# Minibinder variants against a Gammaproteobacteria AMP-binding protein

The target was an AMP-binding protein from a Gammaproteobacteria bacterium.

Target sequence: MTIATASKAAETPEETALADERGGIPWSYLGSILNRATNALLNAGLDPGQRIAVFAENSAETVMGHLAGILAGISTVPVNFHLTAAELQYILEDSEAGLLMVGPETIEVGLEAARAANIPLVECSSGVENLA

Starting binder sequence: RRFLEINLPLERKGRLFDIKVIAVGINVRMHVKIKDLDSGDIEIVERDIELESPDSDYVPVIMLHIQELLN

The predicted pose of the binder on its target:
């Protein structure tokens, strides 16, 4: 599977790729982030069949987290962002998640659950880059 | 969040997908233009999804629909 983000970034760099109440994300920015995020996920050392759990508010950043998974060929587990840490831990273990992605609204609950499930945690927008 | 817009061009298995999604309140509208690169044929798929509440976690719903179309 290929997202045509590089073509859109070159052809229409200022057109909006994603937007929410906080503003728009143009193709030039999204294309750059997704390329780096995909490479970081491929190098994260996930076992075959492990998934990425996404525990974040409805936002453009959450879509970016899911897209990075799609590009890396890694299944994402959508998780209700209202869960408690205990409920999240259960899902992480049951789904065999190898990585938890969070947003700023969910990072505290996410840290507790990821620590209990013994998996790494990153933020959707910036933390995926830090995996590399 | 009560507003989300997605504009996503994808290529898979010789088909180009021009995916546009707008979520406002409890309403999600999806419009996907699919072009077969071998034949040049074009298909339009439109889906309207009404969420149970404004607090619904709807990004997962959107992503599942997108993945279904890609398959």
């Amino acid at each position: 599977m290929t997202i045509a983000t590089a073509s859109k970034a070159a052809e229409t760099p200022e057109e909006t790729a994603l937007a929410d109440e906080r503003g728009g994300i143009p193709w030039s920015y999204l294309g750059s982030i997704l390329n780096r995020a995909t490479n970081a996920l491929l190098n994260a050392g996930l076992d075959p069949g492990q998934r990425i759990a996404v525990f974040a508010e409805n936002s453009a950043e959450t879509v970016m987290g899911h897209l990075a998974g799609i590009l890396a060929g890694i299944s994402t587990v959508p998780v209700n962002f209202h869960l408690t840490a205990a409920e999240l831990q259960y899902i992480l273990e049951d789904s065999e998640a190898g990585l938890l992605m969070v947003g700023p609204e969910t990072i505290e609950v996410g840290l507790e659950a990821a620590r209990a499930a013994n998996i790494p945690l990153v933020e959707c927008s910036s933390g995926v880059e830090n995996l590399a | 969040r009560r507003f989300l817009e997605i504009n996503l061009p994808l290529e898979r298995k010789g088909r180009l997908f021009d995916i546009k999604v707008i979520a406002v309140g409890i309403n999600v509208r999806m419009h996907v233009k699919i072009k077969d690169l071998d034949s040049g044929d074009i298909e339009i798929v439109e889906r309207d999804i009404e969420l149970e509440s404004p607090d619904s976690d709807y990004v997962p719903v959107i992503m599942l629909h997108i993945q279904e179309l890609l398959n």

All structures were predicted, and every binding outcome was computed from them rather than measured.

## Variant 1: Arg12Leu + Leu70Phe

Arg12Leu + Leu70Phe left predicted binding about equal to that of the template, the best design so far and here the starting binder. In the binder's first strand, Leu12 lay against target Met1 as arginine had. In the binder's helix, Phe70 contacted target Ile70, whereas leucine had contacted target Met1. Trading one hydrophobic partner for another may have offered little, and neither mutation was kept.

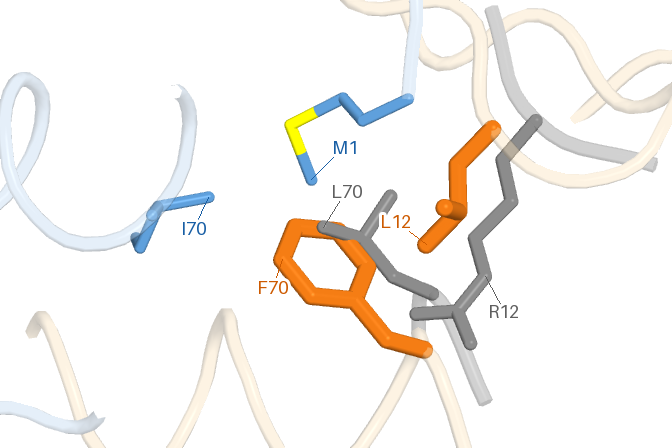
Leu70Phe and Arg12Leu with target Met1 and Ile70, showing old side chains in gray, new ones in orange and target residues in blue. Here and below, any dashes link polar atoms that lie close in one sampled model; some don't hold up in repeat predictions, and the text doesn't count them.

## Variant 2: Leu8Val + Asp57Asn

With Leu8Val + Asp57Asn, modelled binding rose. The shorter Val8, in the first strand, retained target Leu67 but no longer reached target Ile3. In the loop before the helix, Asn57 still rested on target Phe81, while its hydrogen bond moved from that residue's backbone to the backbone of target Val79. Valine favors strands, and a neutral amide is cheaper to bury than a carboxylate, so either could have helped. Both entered the template.

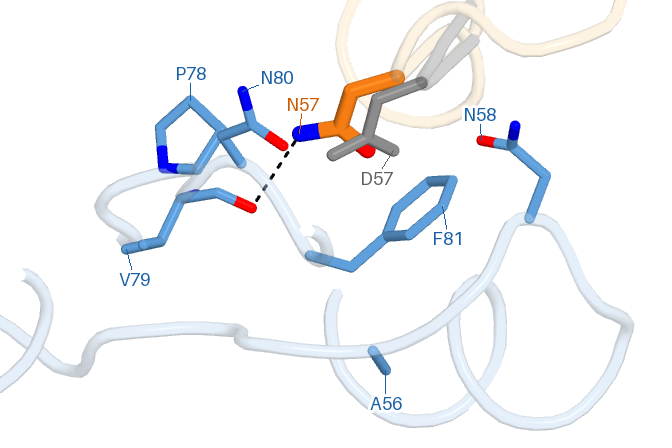
Asp57Asn with target Asn58, Pro78, Val79, Asn80 and Phe81.

## Variant 3: Tyr58Val

The interface predicted for Tyr58Val was about as good as the template's. At the start of the binder's helix, valine preserved both the side-chain contact and the backbone hydrogen bond with target Asn58, suggesting that the ring was dispensable. The template was unchanged.

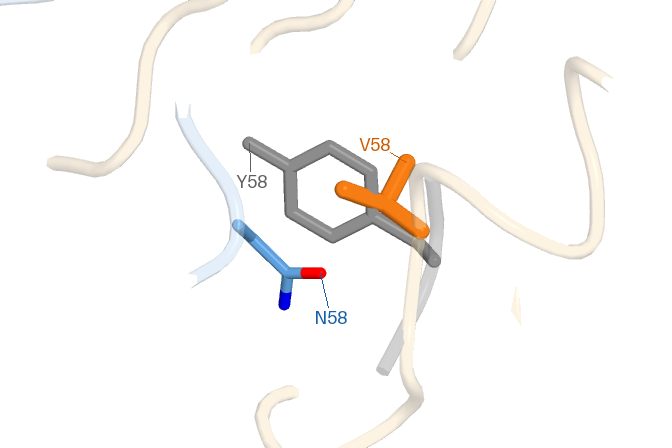
Tyr58Val beside target Asn58.

## Variant 4: Ile6Trp + Asn7Trp

Ile6Trp + Asn7Trp gave a weaker predicted binder. In the first strand, Trp6 met target Leu18 and Val63, as isoleucine had. Trp7 kept the backbone pairing with target Ala17, but its side chain left that residue for target Lys8 and Trp27. Binder Gln67 also lost contact with target Ile70. Two adjacent indoles may have been too bulky to seat well, and the pair was discarded.

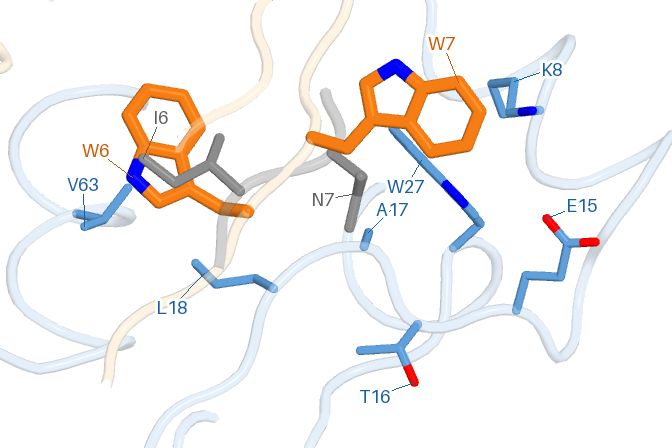
Ile6Trp and Asn7Trp with target Lys8, Ala17, Leu18, Trp27 and Val63.

## Variant 5: Leu4Ile

With Leu4Ile, modelled binding held steady. Leucine at this first-strand position had touched target Ser59 and Val63, whereas isoleucine touched target Asn58 and Ser59. An aliphatic side chain of the same size apparently served equally well, and Leu4 remained.

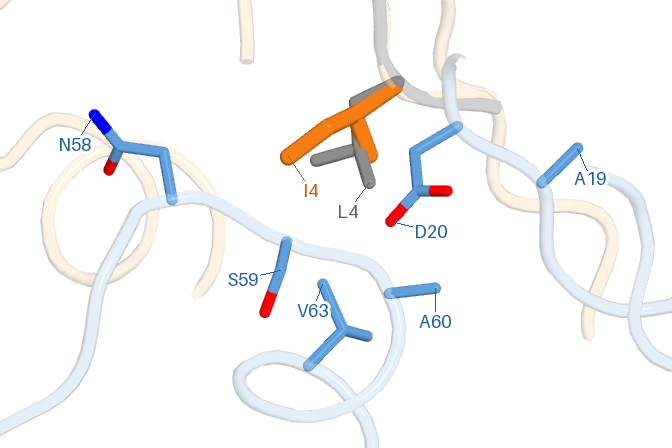
Leu4Ile with target Asn58, Ser59 and Val63.

## Variant 6: Ile6Val + Asn7Ser

Ile6Val + Asn7Ser was predicted to form a poorer interface than the template. Val6 still reached target Leu18 and Val63, although with one carbon fewer. Ser7 maintained the backbone pairing with target Ala17 but lost the side-chain contact. The smaller residues may have left the middle of the strand loosely packed, though their effects could not be separated. Neither was retained.

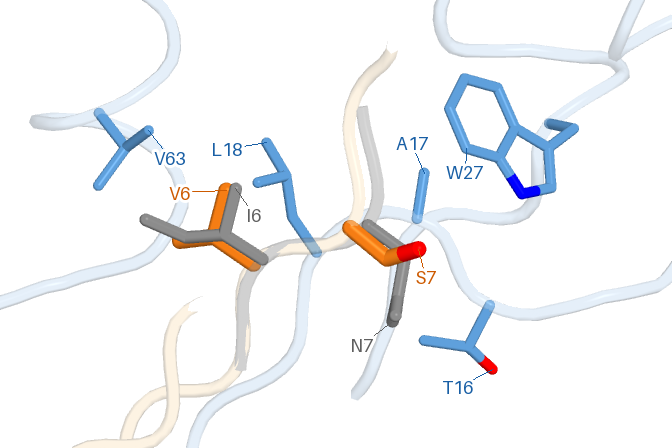
Ile6Val and Asn7Ser with target Ala17, Leu18 and Val63.

## Variant 7: Arg1Lys + Leu10Ile

Arg1Lys + Leu10Ile yielded an equally good binder in the prediction. The N-terminal arginine had formed salt bridges with target Asp20 and Glu105, while also lying near the like-charged target Arg22. Lysine only grazed target Glu21. In the first strand, Ile10 kept target Ile3 and added target Met1. Either the terminal salt bridges contributed little or the added hydrophobic contact offset their loss. The template stood.

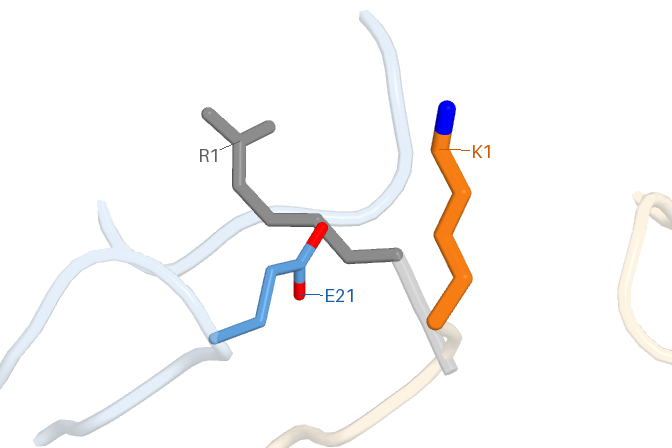
Arg1Lys near target Glu21, with the old binder laid onto the new pose.

## Variant 8: Val59Trp

Modelled binding was essentially unchanged by Val59Trp. Early in the binder's helix, tryptophan retained target Thr62 and Val63 and reached target His66, but gave up valine's contact and backbone hydrogen bond with target Asn58. Further along, binder Met63 lost target His66 and binder Gln67 lost target Ile70. The ring seemed to redistribute contacts without net benefit, and it was not adopted.

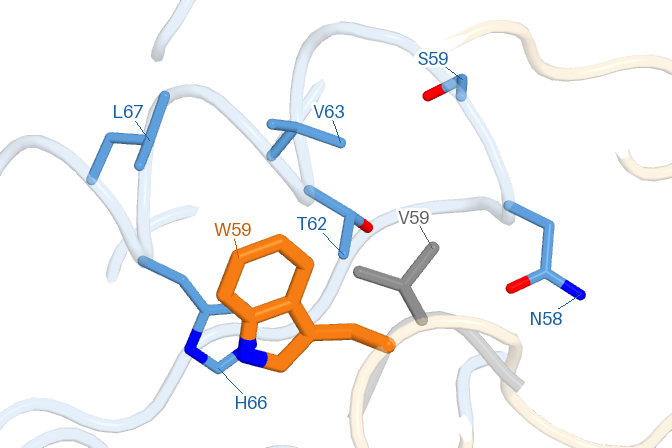
Val59Trp with target Asn58, Thr62, Val63 and His66.

## Variant 9: Arg1Lys + Leu10Gln

The computed interface of Arg1Lys + Leu10Gln was worse than the template's. This time Lys1 preserved most of arginine's contacts, including the salt bridge to target Glu105. Gln10 lost leucine's contact with target Ile3 and only brushed target Met1 and Ala4. Because Lys1 had been tolerated alongside Ile10, the likelier cause was a polar amide at a position facing hydrophobic residues. The variant was dropped.

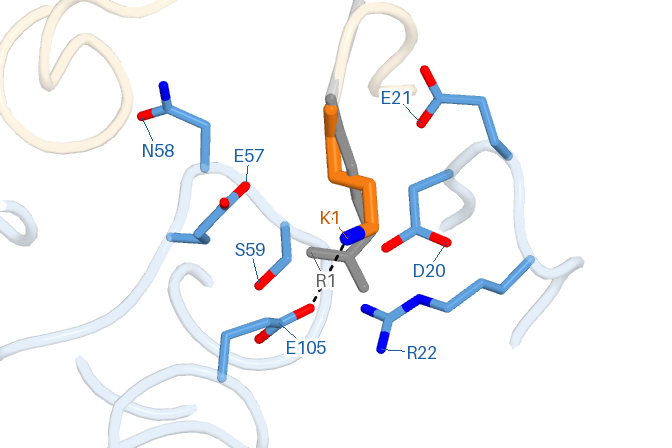
Arg1Lys with target Asp20, Glu21, Arg22 and Glu105.

## Variant 10: Phe3Tyr + Pro54Glu

Phe3Tyr + Pro54Glu produced a stronger predicted binder. In the first strand, Tyr3 covered target Ala19, Asp20 and Glu21, as phenylalanine had. In the loop before the helix, Glu54 was as marginal a neighbor of target Asn58 as proline had been. Binder Arg1 moved away from target Glu21, Asn58 and the like-charged Arg22. A hydroxyl might suit the acidic patch, and removing proline might relax the loop, but the contacts did not establish a cause. Both mutations were carried forward.

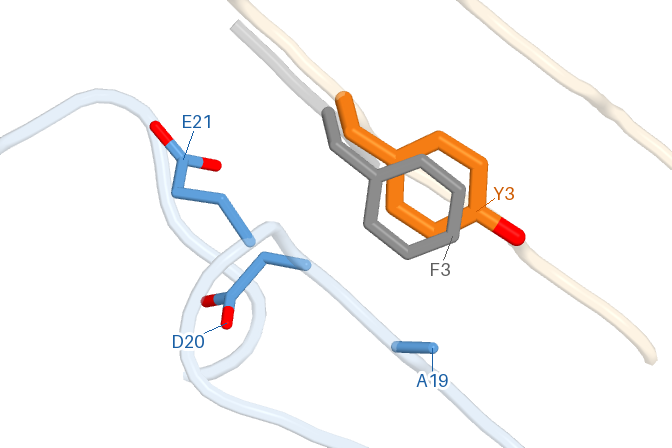
Phe3Tyr with target Ala19, Asp20 and Glu21.

## Variant 11: Tyr58Val

When Tyr58Val was introduced into the updated template, modelled binding again stayed level. Valine reproduced tyrosine's contact and backbone hydrogen bond with target Asn58, and neighboring binder Asn57 switched its hydrogen bond from the target Val79 backbone to target Asn80. Side-chain size again seemed unimportant at binder position 58, and tyrosine stayed.

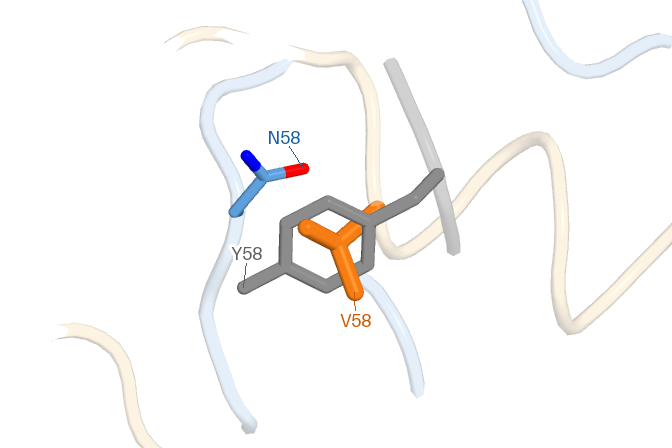
Tyr58Val next to target Asn58.

## Variant 12: Glu50Gln

The predicted interface of Glu50Gln was comparable to the template's. This position lay in the binder's fourth strand, where neither residue made lasting contact with the target. Removing a charge there presumably had little bearing on the interface, and the mutation was not kept.

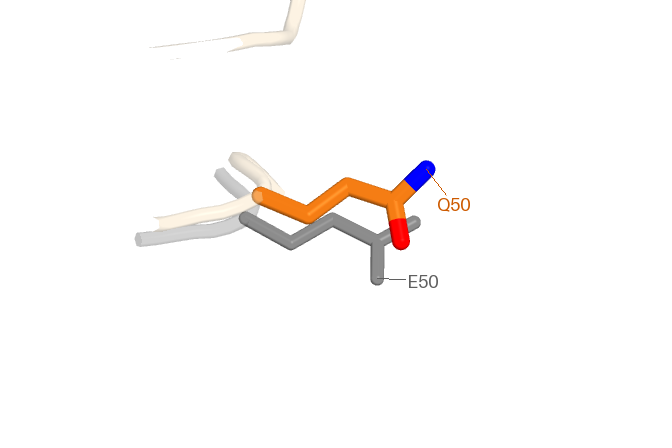
Glu50Gln, with no target residue close enough to be drawn.

## Variant 13: Leu4Phe

Leu4Phe weakened predicted binding. Leucine in this template touched only target Val63, while phenylalanine also reached target Asp20, Ser59 and Ala60. However, the adjacent binder Tyr3 lost its hold on target Ala19, Asp20 and Glu21. The larger ring may have fitted poorly despite its wider reach, and Leu4 was retained.

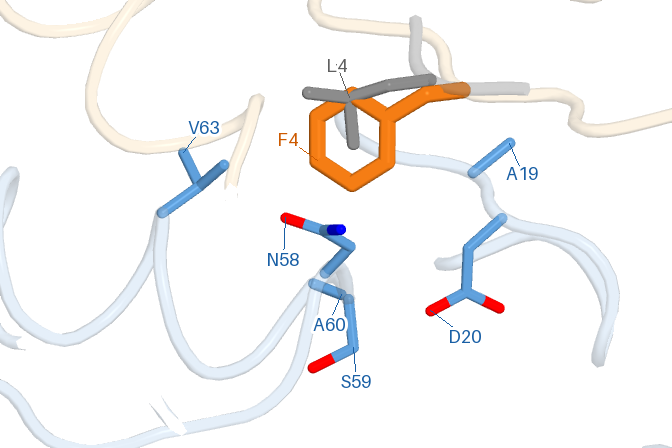
Leu4Phe with target Asp20, Ser59, Ala60 and Val63.

## Variant 14: Asn7Phe

With Asn7Phe, computed binding stayed about the same. Phenylalanine lost asparagine's side-chain contact with target Ala17 but preserved the binder's backbone hydrogen bonds to target Ala17 and Trp27. Binder position 7 thus appeared to act mainly through its main chain. This hinted, without proof, that position 6 had caused the losses in variants 4 and 6. The template kept Asn7.

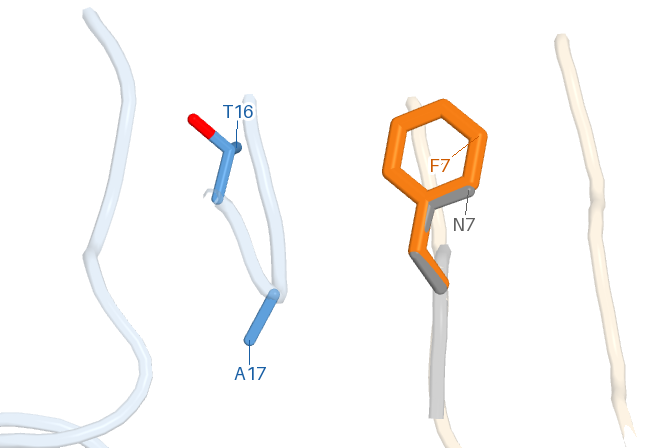
Asn7Phe with target Thr16 and Ala17.

## Variant 15: Leu4Ile

On the current template, Leu4Ile gave a predicted interface of similar quality. Isoleucine contacted target Ser59 in place of leucine's partner, target Val63. As in variant 5, the site seemed to accept either isomer, and no change was made.

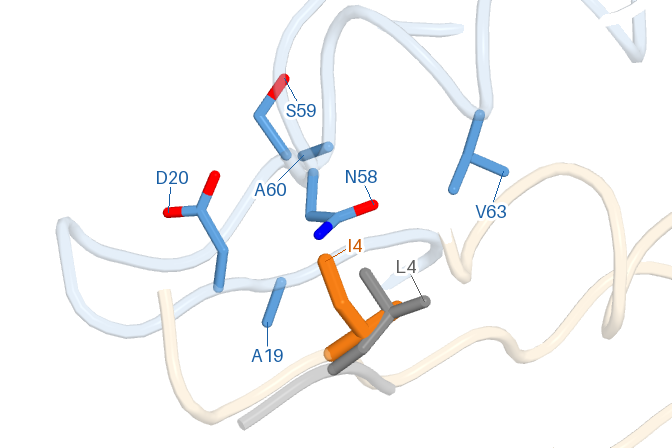
Leu4Ile with target Ser59 and Val63.

## Variant 16: Leu4Phe + Glu54Ser

Leu4Phe + Glu54Ser resulted in a weaker predicted binder. Phe4 again extended beyond target Val63 to target Asp20, Ser59 and Ala60, while Ser54 lost glutamate's faint contact with target Asn58. Binder Tyr3 kept its contacts this time, but binder Val59 lost target Val63. Since Leu4Phe had been unfavorable alone, the ring was the probable cause, although displacement of Tyr3 could not explain both results. Neither mutation was kept.

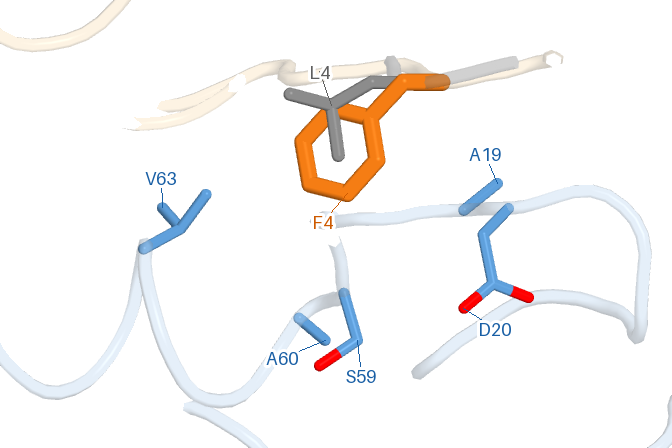
Leu4Phe with target Ala19, Asp20, Ser59, Ala60 and Val63.

## Variant 17: Pro60Asn

With Pro60Asn, modelled binding increased. Proline, early in the binder's helix, had simply rested against target Pro78. Asparagine preserved that contact and added hydrogen bonds to target His66 and the backbone of target Val79. Binder Asn57 shifted its own hydrogen bond from that backbone to target Asn80. The amide probably satisfied polar groups that proline's side chain could not, and Asn60 joined the template.

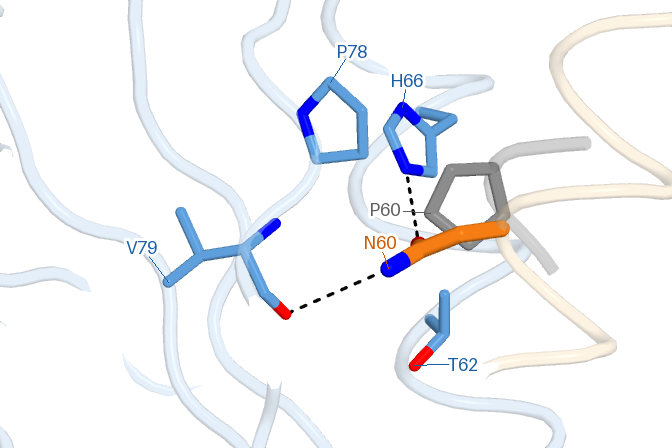
Pro60Asn with target Thr62, His66, Pro78 and Val79.

## Variant 18: Pro9Tyr + Met63His

The interface computed for Pro9Tyr + Met63His was far worse than the template's. In the first strand, Pro9 had nestled against target Ala4, Lys8 and Trp27, of which tyrosine retained only Lys8. In the binder's helix, Met63 had spanned target Val63, His66 and Leu67. Histidine kept target His66, reached target Ile70 and hydrogen-bonded to target Thr76, but abandoned the valine and leucine. Lost hydrophobic packing at either site could have been responsible, and the pair was rejected.

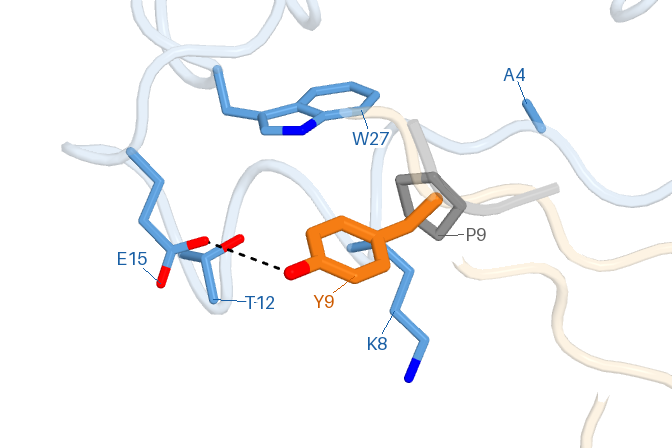
Pro9Tyr with target Ala4, Lys8 and Trp27.

## Variant 19: Met63Tyr + Leu70Gln

Met63Tyr + Leu70Gln left a far weaker predicted binder. The variant could not be placed reliably on the target, so its contacts were unknown. In the template's helix, Met63 had lain on target Val63, His66 and Leu67, and Leu70 on target Ile70. A rigid ring replacing flexible methionine, a polar amide replacing leucine, or both may have disrupted this face. Neither was carried forward.

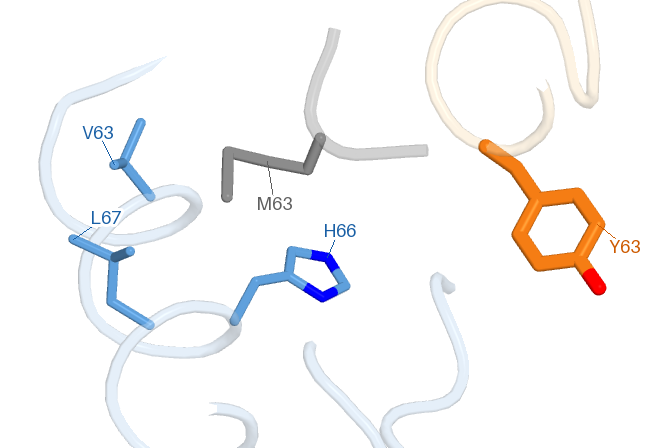
Met63Tyr with target Val63, His66 and Leu67, with the variant laid onto the earlier design's pose.

## Final design and target preferences

The best design was variant 17, which carried Phe3Tyr + Leu8Val + Pro54Glu + Asp57Asn + Pro60Asn. Its interface was modelled with confidence, and its predicted binding was far better than that of the starting binder.

Final binder sequence: RRYLEINVPLERKGRLFDIKVIAVGINVRMHVKIKDLDSGDIEIVERDIELESEDSNYVNVIMLHIQELLN

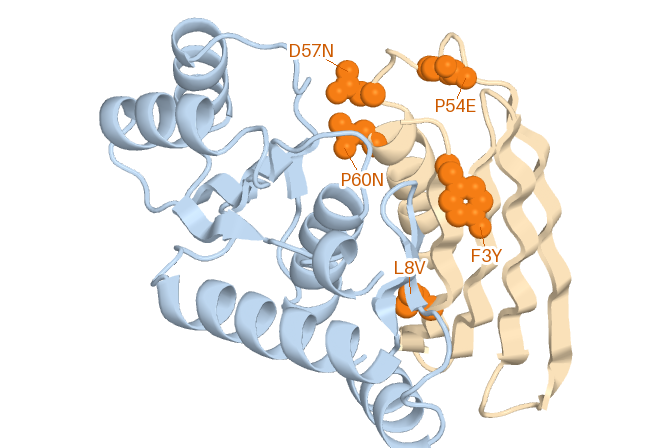
The whole final complex, with the target in pale blue, the binder in pale orange and side chains that differ from the start as orange spheres.

The predictions favored a binder strand paired with target Ala17 and Ala19 through the backbones of binder residues 7 and 5, with moderately sized hydrophobic side chains along it. These were leucine or isoleucine at position 4, Ile6 against target Leu18 and Val63, Val8 against target Trp27 and Leu67, Pro9 against target Ala4, Lys8 and Trp27, and leucine or isoleucine at position 10. Binder Tyr3 covered target Ala19 and Asp20.

Around the start of the binder's helix, the models favored neutral amides. The clearest evidence was for Asn60, which bonded to target His66 and Val79. Binder Asn57, at target Asn80 and Phe81, arrived as part of a favorable pair. Further along the helix, the best design retained flexible, nonpolar Met63 against target Val63, His66 and Leu67, and hydrophobic Leu70 against target Ile70. Binder positions 7, 50, 58 and 59 each tolerated a single substitution without predicted gain.

The predictions argued most directly against phenylalanine at binder position 4 and, by inference, glutamine at position 10. They also disfavored enlarging or shrinking positions 6 and 7 together. The largest predicted losses came when a ring replaced binder Met63, in each case alongside a second mutation, at Pro9 or Leu70, so all three residues appeared safest left intact.